# Editing an antibody Fv against CutA

The target is the divalent-cation tolerance protein CutA from an unclassified Candidatus Omnitrophota organism, possibly one domain of it. The site spans two helical stretches, neighboring loops and exposed strands, mixing nonpolar and charged side chains.

Target sequence: MRFVCVFTTAPQLTFARKLAGLLIEKKLAACVTLIPSVESHYFWKGKKEKSREVQLIIKTTQKQFKKIERFFKKNHPYEVPELIGLPVLSASKNYSSWILSVLSDD

Starting Fv: VH: EVKLVESGGGLVQPGGSLRLSCATSGFNIIFYGFAWVRQPPGKALEWLAFIFGGAEIVTTDYSASVKGRFTISRDNSQSILYLQMNTLRAEDSATYYCAREVVRPNYYDYWGQGTLVTVSA VL: QVLMTQTPLSLPVSLGDQASISCRSSQSLQDENGFSDLEWYLQKPGQSPKLLIYKVSNRASGVPDRFSGSGSGTDFTLKISRVEAEDLGVYYCFQSTQPESTFGGGTKLEIK

Backbone model:
């Protein structure tokens, strides 16, 4: 079983909290960590842009990534949201067991 | 082509109600925020209400001048934004605009042409 | 509520002049990251507003480089390096750093 950290951003903390809550309720994530005040630098429509955002770090499994992608098509406010999965090289035994228990559909 | 078209303005008595519509086309409304902004004749712009979110998550906010009397909403299937205005007063007489917000970076990039509301006995 | 005060209320110019419009907020518009969500809009006679500047100094798409924005904290400025006839109208500053967003009272740019 492969664990992943999924990265996405949101424009406001109030929205990010609601998004995190739904990810947990729908068992798409075991844990969602919010970093409430980050600064993103990027190009958009040919212009250099800078924005304040909220970073979400979603702890889940690779199986759940496709479900999160489908969920974001309906619920993420950005047309092209950040959706990056980083493979977890190592997780402690107890933490791994906890993730699997929380995301179990059995 | 991005378009926003307000409608539903007109003459109404004090204490009455009116529902404004903002028909949108050329984009998917779930990826944008929207505001209602009014302008009394010869006066400054006044931000009134904001709606933002997707299918299952919706966030709204209101100015103190209209909170409890006005309700912003949207119908994603019809691509229409609404402003329900209750308990209207003479000072609510204005041209009402809807404006589209790009949520990142955040700014209002398209505005409708406005619809006139006159509250008069 | 954040009060936005614009000066002058009316700014008569000749074409080709430099114009400067001031916007002052009753509270700092600087967030924890040093950003200010301050915008400038132009409303030409009989038209709806149009975005000129966002986040203090970023020109919107299609806005000529003769427009520039600056400022921080509570004091912000819009400058037009060489006024053209299409620049005439009412300029509004707008803040959205606080939950209840507010416009300034407007500055009318008009021919002497």
């Amino acid at each position: 079983m492969r664990f992943v950290c999924v990265f996405t951003t949101a424009p406001q903390l109030t929205f990010a909290r609601k998004l995190a809550g739904l990810l947990i309720e729908k068992k798409l994530a075991a844990c969602v960590t919010l970093i409430p005040s980050v600064e993103s630098h990027y190009f958009w429509k040919g212009k250099k842009e800078k924005s304040r955002e909220v970073q979400l770090i979603i702890k889940t499994t690779q199986k759940q990534f496709k479900k999160i992608e489908r969920f974001f098509k309906k619920n993420h406010p950005y047309e092209v949201p950040e959706l990056i999965g980083l493979p977890v090289l190592s997780a402690s035994k107890n933490y791994s067991s906890w993730i699997l228990s929380v995301l179990s559909d059995d | 082509e991005v378009k926003l078209v307000e409608s539903g303005g007109g003459l109404v008595q004090p204490g009455g109600s009116l529902r404004l519509s903002c028909a949108t086309s050329g984009f998917n409304i779930i990826f944008y925020g929207f505001a209602w902004v009014r302008q009394p004749p010869g006066k400054a712009l006044e931000w009134l209400a904001f709606i933002f979110g997707g299918a299952e998550i919706v966030t709204t906010d209101y100015s103190a001048s209209v909170k409890g009397r006005f309700t912003i909403s949207r119908d994603n299937s019809q691509s229409i934004l609404y402003l329900q205005m209750n308990t209207l007063r003479a000072e609510d007489s204005a041209t009402y605009y809807c404006a589209r917000e790009v949520v990142r970076p955040n700014y209002y990039d398209y505005w409708g042409q406005g619809t006139l509301v006159t509250v008069s006995a | 509520q954040v009060l936005m005060t614009q000066t002058p209320l009316s700014l008569p110019v000749s074409l080709g002049d430099q114009a400067s419009i001031s916007c002052r907020s009753s509270q700092s518009l600087q967030d924890e990251n040093g950003f200010s969500d301050l915008e400038w809009y132009l409303q030409k006679p009989g038209q709806s507003p149009k975005l000129l500047i966002y986040k203090v100094s970023n020109r919107a798409s299609g806005v000529p480089d003769r427009f520039s924005g600056s400022g921080s904290g509570t004091d912000f400025t819009l400058k037009i390096s060489r006024v053209e006839a299409e620049d005439l109208g009412v300029y509004y500053c707008f803040q959205s750093t606080q939950p209840e967003s507010t416009f300034g009272g407007g500055t009318k740019l008009e021919i002497k």

All structures and binding effects here are computed predictions, not measurements. Numbering is sequential along each chain and follows no antibody scheme. Binder residues are marked heavy or light; unmarked residues belong to the target.

## Candidate 1

Heavy F31K changes a CDR-H1 ring lying against Y78 and E79, while light F35L changes a CDR-L1 ring against E39, K50, S51 and R52. Predicted binding is improved, and both edits enter the running best.

The lysine keeps those neighbors and hydrogen-bonds to the F72 and H76 backbone; the leucine keeps its contacts. Carbonyls at a helix end suit a positive amine, which may explain the gain, though neither edit is tested alone.

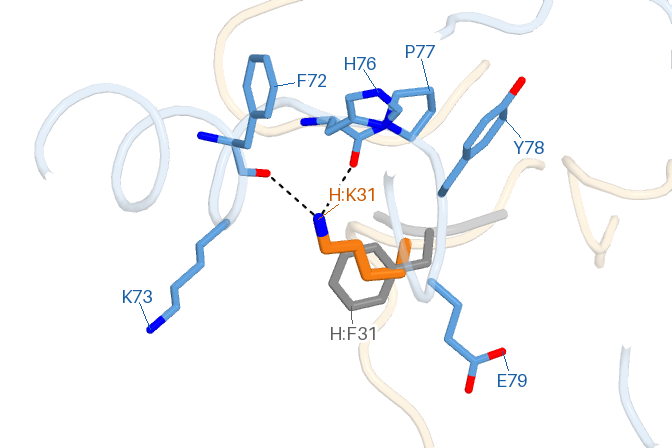
Heavy F31K near F72, H76, Y78 and E79, with the old side chain gray, the new orange and target residues blue. These views use one predicted model apiece and draw its polar contacts as dashes; a bond that most other predictions lack is treated as absent in the text.

## Candidate 2

Heavy I30Y replaces a contact with K74, and heavy I57R replaces the CDR-H2 residue nestled among F15, K18, L19 and L22. The result is a large predicted loss.

No reliable pose emerges. A charge in that mostly nonpolar patch is a plausible cause.

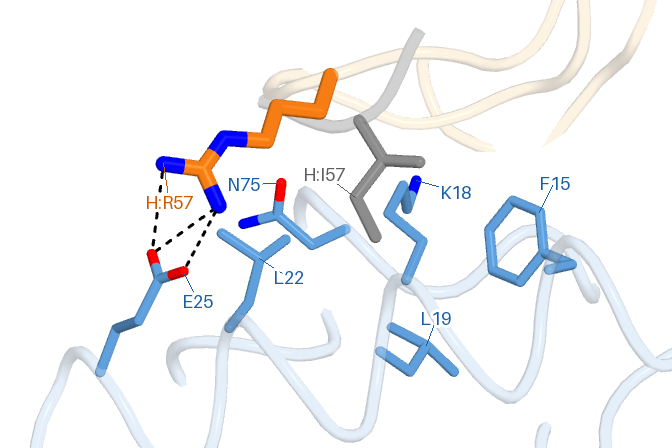
Heavy I57R near F15, K18, L19 and L22.

## Candidate 3

Heavy G54F enlarges a glycine grazing K74 and N75. Heavy R104I removes a CDR-H3 arginine that touches Y42 and Y78 and salt-bridges E53. Predicted binding is sharply reduced.

The complex cannot be modelled with confidence. Crowding and the missing charge could both contribute.

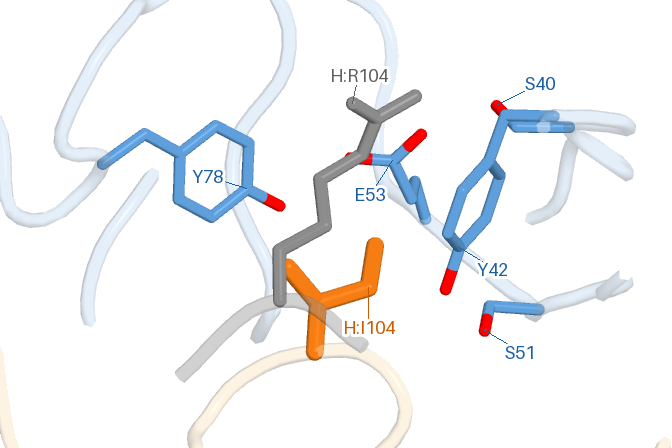
Heavy R104I near Y42, E53 and Y78.

## Candidate 4

Heavy I57L reshapes the side chain on the F15 patch, and light A60K lengthens one just within reach of K47. Predicted binding is unchanged, so the running best stays.

Leucine covers the same patch plus N75, and the lysine finds no lasting partner. A similar aliphatic residue seems tolerable here.

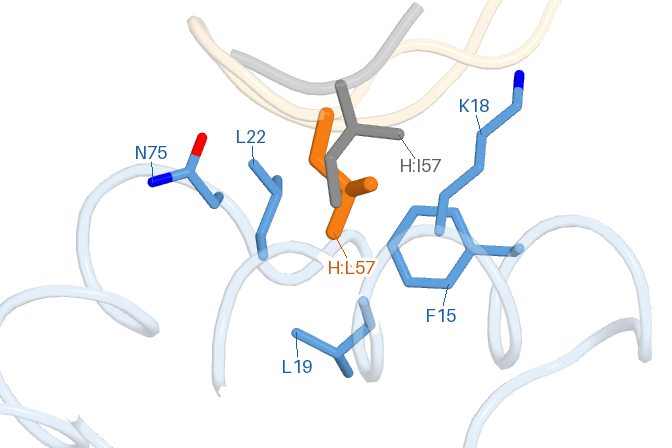
Heavy I57L near F15, L19, L22 and N75.

## Candidate 5

Heavy R104V shortens the partner of Y42, E53 and Y78, while light A60D puts an acid near K47. The pair is predicted to be harmful.

Valine still meets both tyrosines, but the E53 salt bridge disappears, the likeliest cost. The aspartate makes no stable contact.

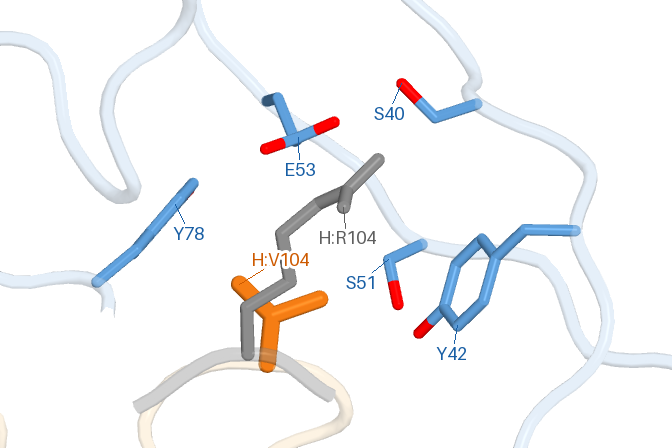
Heavy R104V near Y42, E53 and Y78.

## Candidate 6

Heavy V58M and light R59H alter residues with backbone hydrogen bonds to K18 and K47, respectively. A predicted loss follows.

Both bonds survive, so the contacts leave this result unexplained.

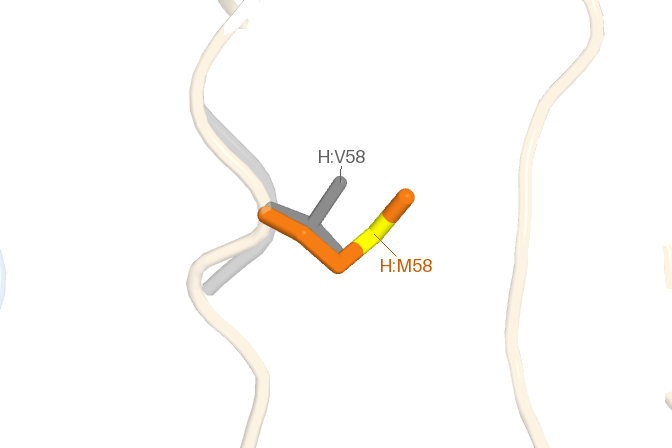
Heavy V58M, with no target residue near enough to draw.

## Candidate 7

Heavy G53D and heavy I57E add acids beside and on the F15 patch. Heavy P105G removes a ring touching W44 and E49, and light N33F replaces a partner of E39 and the V38 backbone. Predicted binding is greatly reduced.

The model finds no dependable pose. Burying carboxylates against nonpolar surface is probably costly, though the other edits may share the blame.

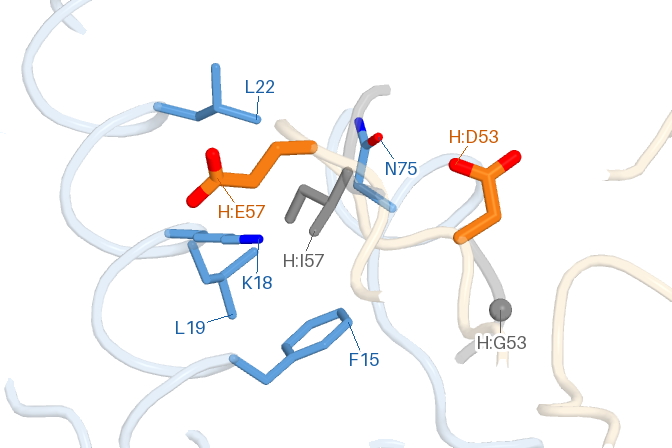
Heavy I57E and G53D, laid onto the earlier design's pose, near F15, K18, L19 and L22.

## Candidate 8

Heavy E56S shortens a residue that salt-bridges K26 and hydrogen-bonds to N75. Light R59W changes the residue with a backbone bond to K47. Together they give a predicted loss.

The N75 and K47 bonds persist, which points to the lost K26 salt bridge.

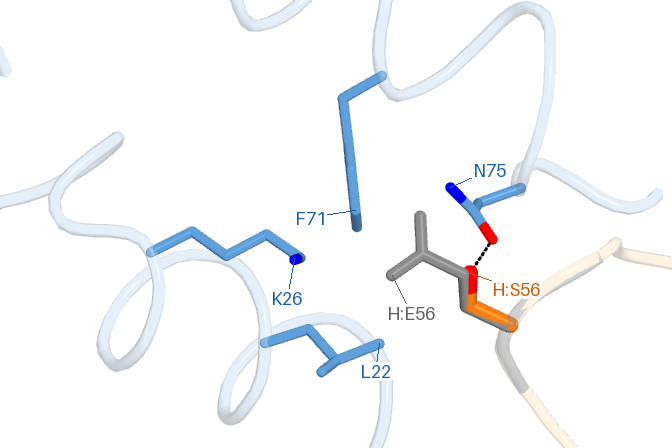
Heavy E56S near K26 and N75.

## Candidate 9

Heavy A55V enlarges a residue that touches K74 and pairs with its backbone. Heavy P105V replaces the proline against W44 and E49. This is a predicted gain, and both edits carry forward.

Heavy V55 adds a backbone bond to N75. Heavy V105 loses W44, but neighboring heavy R104 gains a backbone bond to S51. Both loops may sit better as a result.

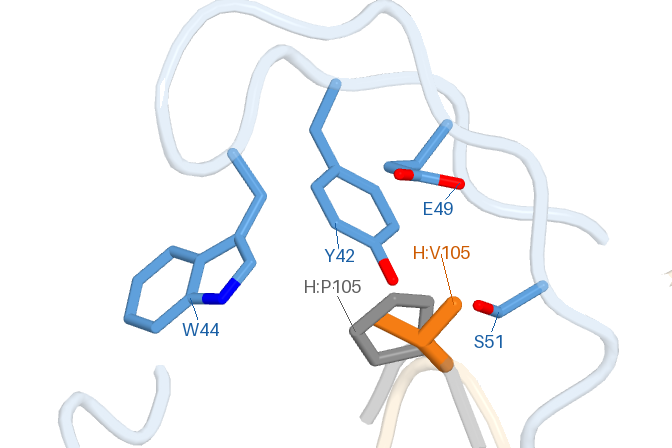
Heavy P105V near Y42, W44, E49 and S51.

## Candidate 10

Heavy I57L returns to the F15 patch, and heavy V103E charges a contact with P11 and Y78. Light Y54R replaces a hydrogen-bond partner of K47 and E49, and light R59L alters another of K47. The set is predicted to be very harmful.

No trustworthy pose results. Since the heavy-chain leucine was tolerated earlier, suspicion falls mainly on the new charges.

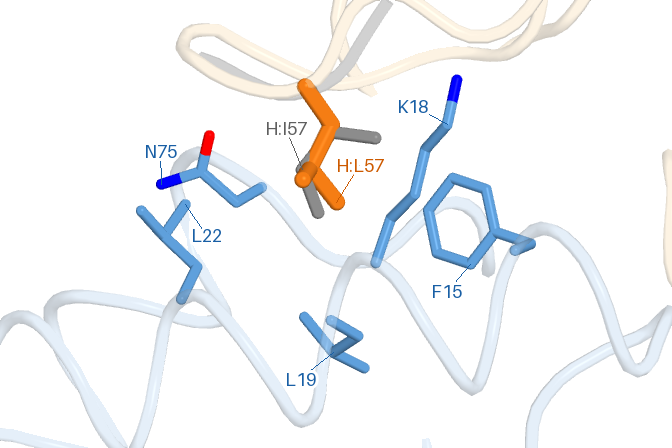
Heavy I57L near F15, K18, L19 and L22.

## Candidate 11

Heavy V105Y enlarges a contact with E49, and light R59V changes the side chain at the K47 backbone bond. Predicted binding is reduced.

That bond holds and the tyrosine reaches Y42 and W44, but heavy V103 loses Y78 and heavy R104 no longer lies against E53. The ring may displace its neighbors.

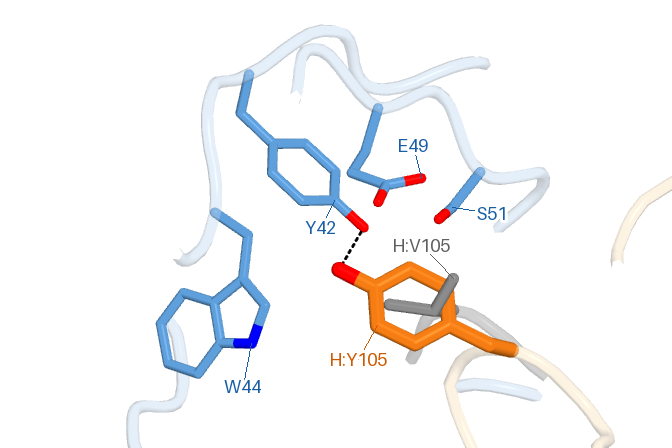
Heavy V105Y near Y42, W44 and E49.

## Candidate 12

Heavy G53D changes the glycine skimming F15, and heavy I57F puts a ring on the adjoining patch. The predicted loss is large.

The ring retains the patch and the aspartate finds no partner, while heavy F52 leaves P11 and Q12 and heavy K31 leaves Y78. Either added bulk could be shifting the loops.

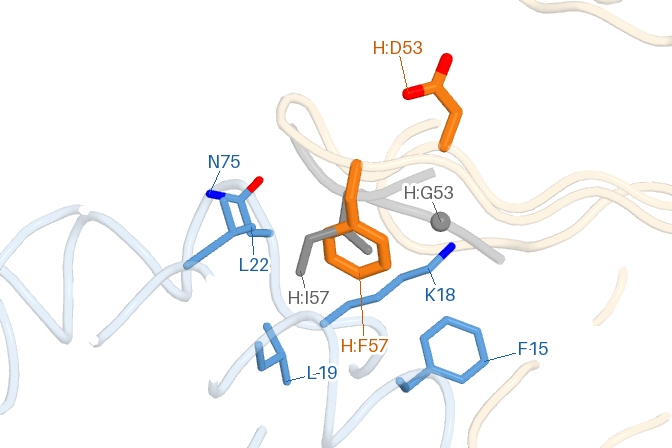
Heavy I57F and G53D near F15, K18, L19 and L22.

## Candidate 13

Heavy I30L alters a K74 contact, and heavy F52L removes a ring against P11, Q12 and F15. The pair is predicted to be helpful and joins the running best.

Heavy L30 keeps K74, and heavy L52 moves to P77. Heavy I57 now reaches F71, and heavy T59 meets F15 and K18, suggesting that CDR-H2 settles closer.

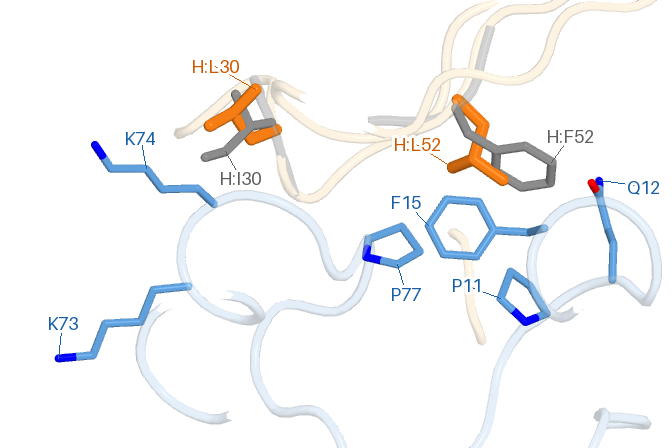
Heavy F52L and I30L near P11, F15, K74 and P77.

## Candidate 14

Heavy V103I enlarges a contact with P11, P77 and Y78. Light D31G removes a salt bridge to R52, light Y54G removes a ring against K47 and E49, and light K55R changes a marginal K50 contact. Predicted binding is much reduced.

The arginine bonds to the K50 backbone, but the isoleucine loses Y78, the glycines contribute little, and CDR-L1 releases S37 and V38. The weakened light-chain hold probably matters.

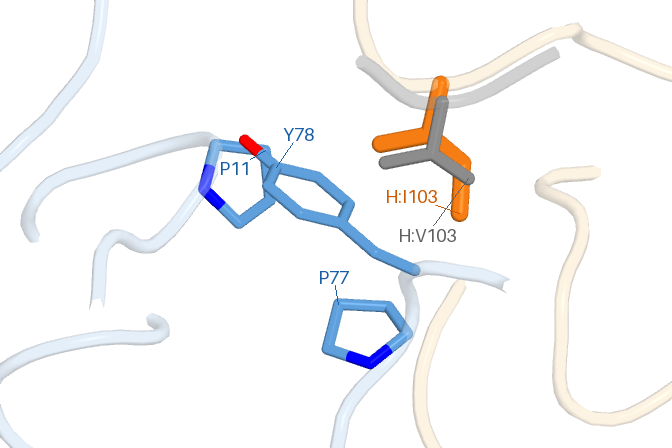
Heavy V103I near P11, P77 and Y78.

## Candidate 15

Heavy Y32F removes a hydroxyl bonded to E79, and heavy L52M changes the P77 contact. Light L35F restores the original ring beside E39, K50 and R52, and light D37E lengthens an acid paired with R52. The outcome is a predicted gain, and all four edits are kept.

Heavy F32 rests against E79, light F35 keeps those neighbors, and light E37 loses the salt bridge. Flexible heavy M52 recovers P11, Q12 and F15, which may outweigh the lost polar bonds.

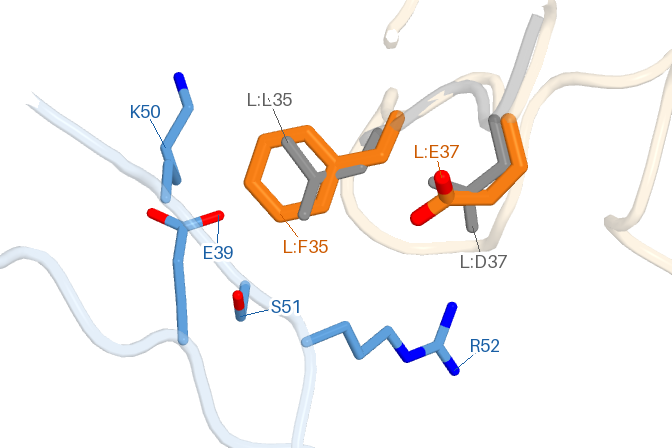
Light L35F and D37E near E39, K50, S51 and R52.

## Candidate 16

Light N33S shortens a residue now only brushing S37, E39 and R52, and light R59M changes the K47 partner. The pair is predicted to be harmless but brings no gain, and is not kept.

Serine touches R52 and bonds to S37 as light E32 lets go of S37, apparently an even trade. The K47 backbone bond remains.

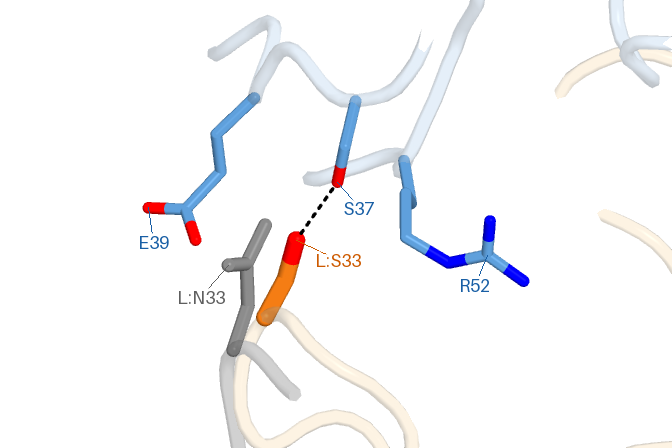
Light N33S near S37, E39 and R52.

## Candidate 17

Heavy I57L changes the residue spanning the F15 patch and F71. Light E32N neutralizes a partner of S37 and R52, light Y54F removes the hydroxyl bonded to E49, and light K55V shortens a faint K50 contact. A large predicted loss results.

Leucine misses F71, asparagine disengages and phenylalanine only grazes E49, while valine stays marginal. The lost polar links probably add up.

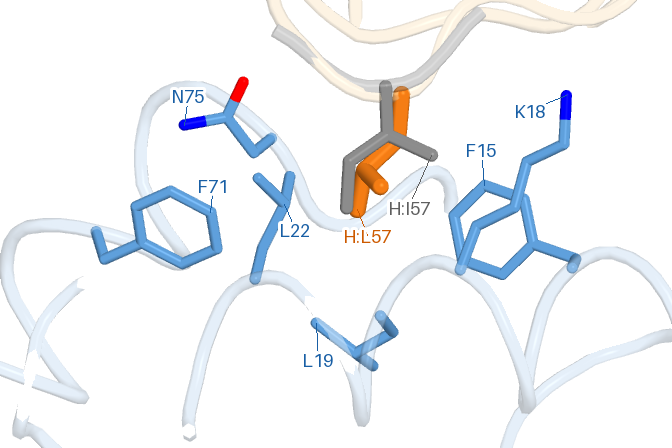
Heavy I57L near F15, L19, L22 and F71.

## The resulting design

Candidate 15 is the overall best, with a confidently modelled interface and a large predicted gain over the start. It carries heavy I30L, F31K, Y32F, F52M, A55V and P105V, plus light D37E.

Final Fv: VH: EVKLVESGGGLVQPGGSLRLSCATSGFNILKFGFAWVRQPPGKALEWLAFIMGGVEIVTTDYSASVKGRFTISRDNSQSILYLQMNTLRAEDSATYYCAREVVRVNYYDYWGQGTLVTVSA VL: QVLMTQTPLSLPVSLGDQASISCRSSQSLQDENGFSELEWYLQKPGQSPKLLIYKVSNRASGVPDRFSGSGSGTDFTLKISRVEAEDLGVYYCFQSTQPESTFGGGTKLEIK

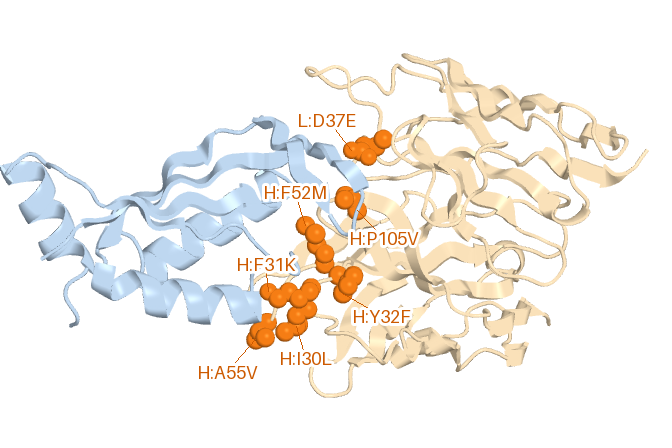
The final complex, with the target pale blue, the binder pale orange and side chains that differ from the start as orange spheres.

## What this target wants

Because edits come in groups, these preferences are inferences. The predictions favor an aliphatic residue at heavy 57 for the F15, L19 and L22 patch, methionine at heavy 52 beside it, and compact valines at heavy 55, 103 and 105.

Around these, they favor matched polar partners: heavy K31 for the backbone near F72 and H76, heavy E56 for K26, heavy R104 for E53, light D31 and E32 for R52, and light Y54 for E49. Light 35 accommodates leucine or phenylalanine.

They disfavor charge at heavy 57 or 103, replacing the glycines at heavy 53 and 54, a large ring at heavy 105, and stripping away those polar partners.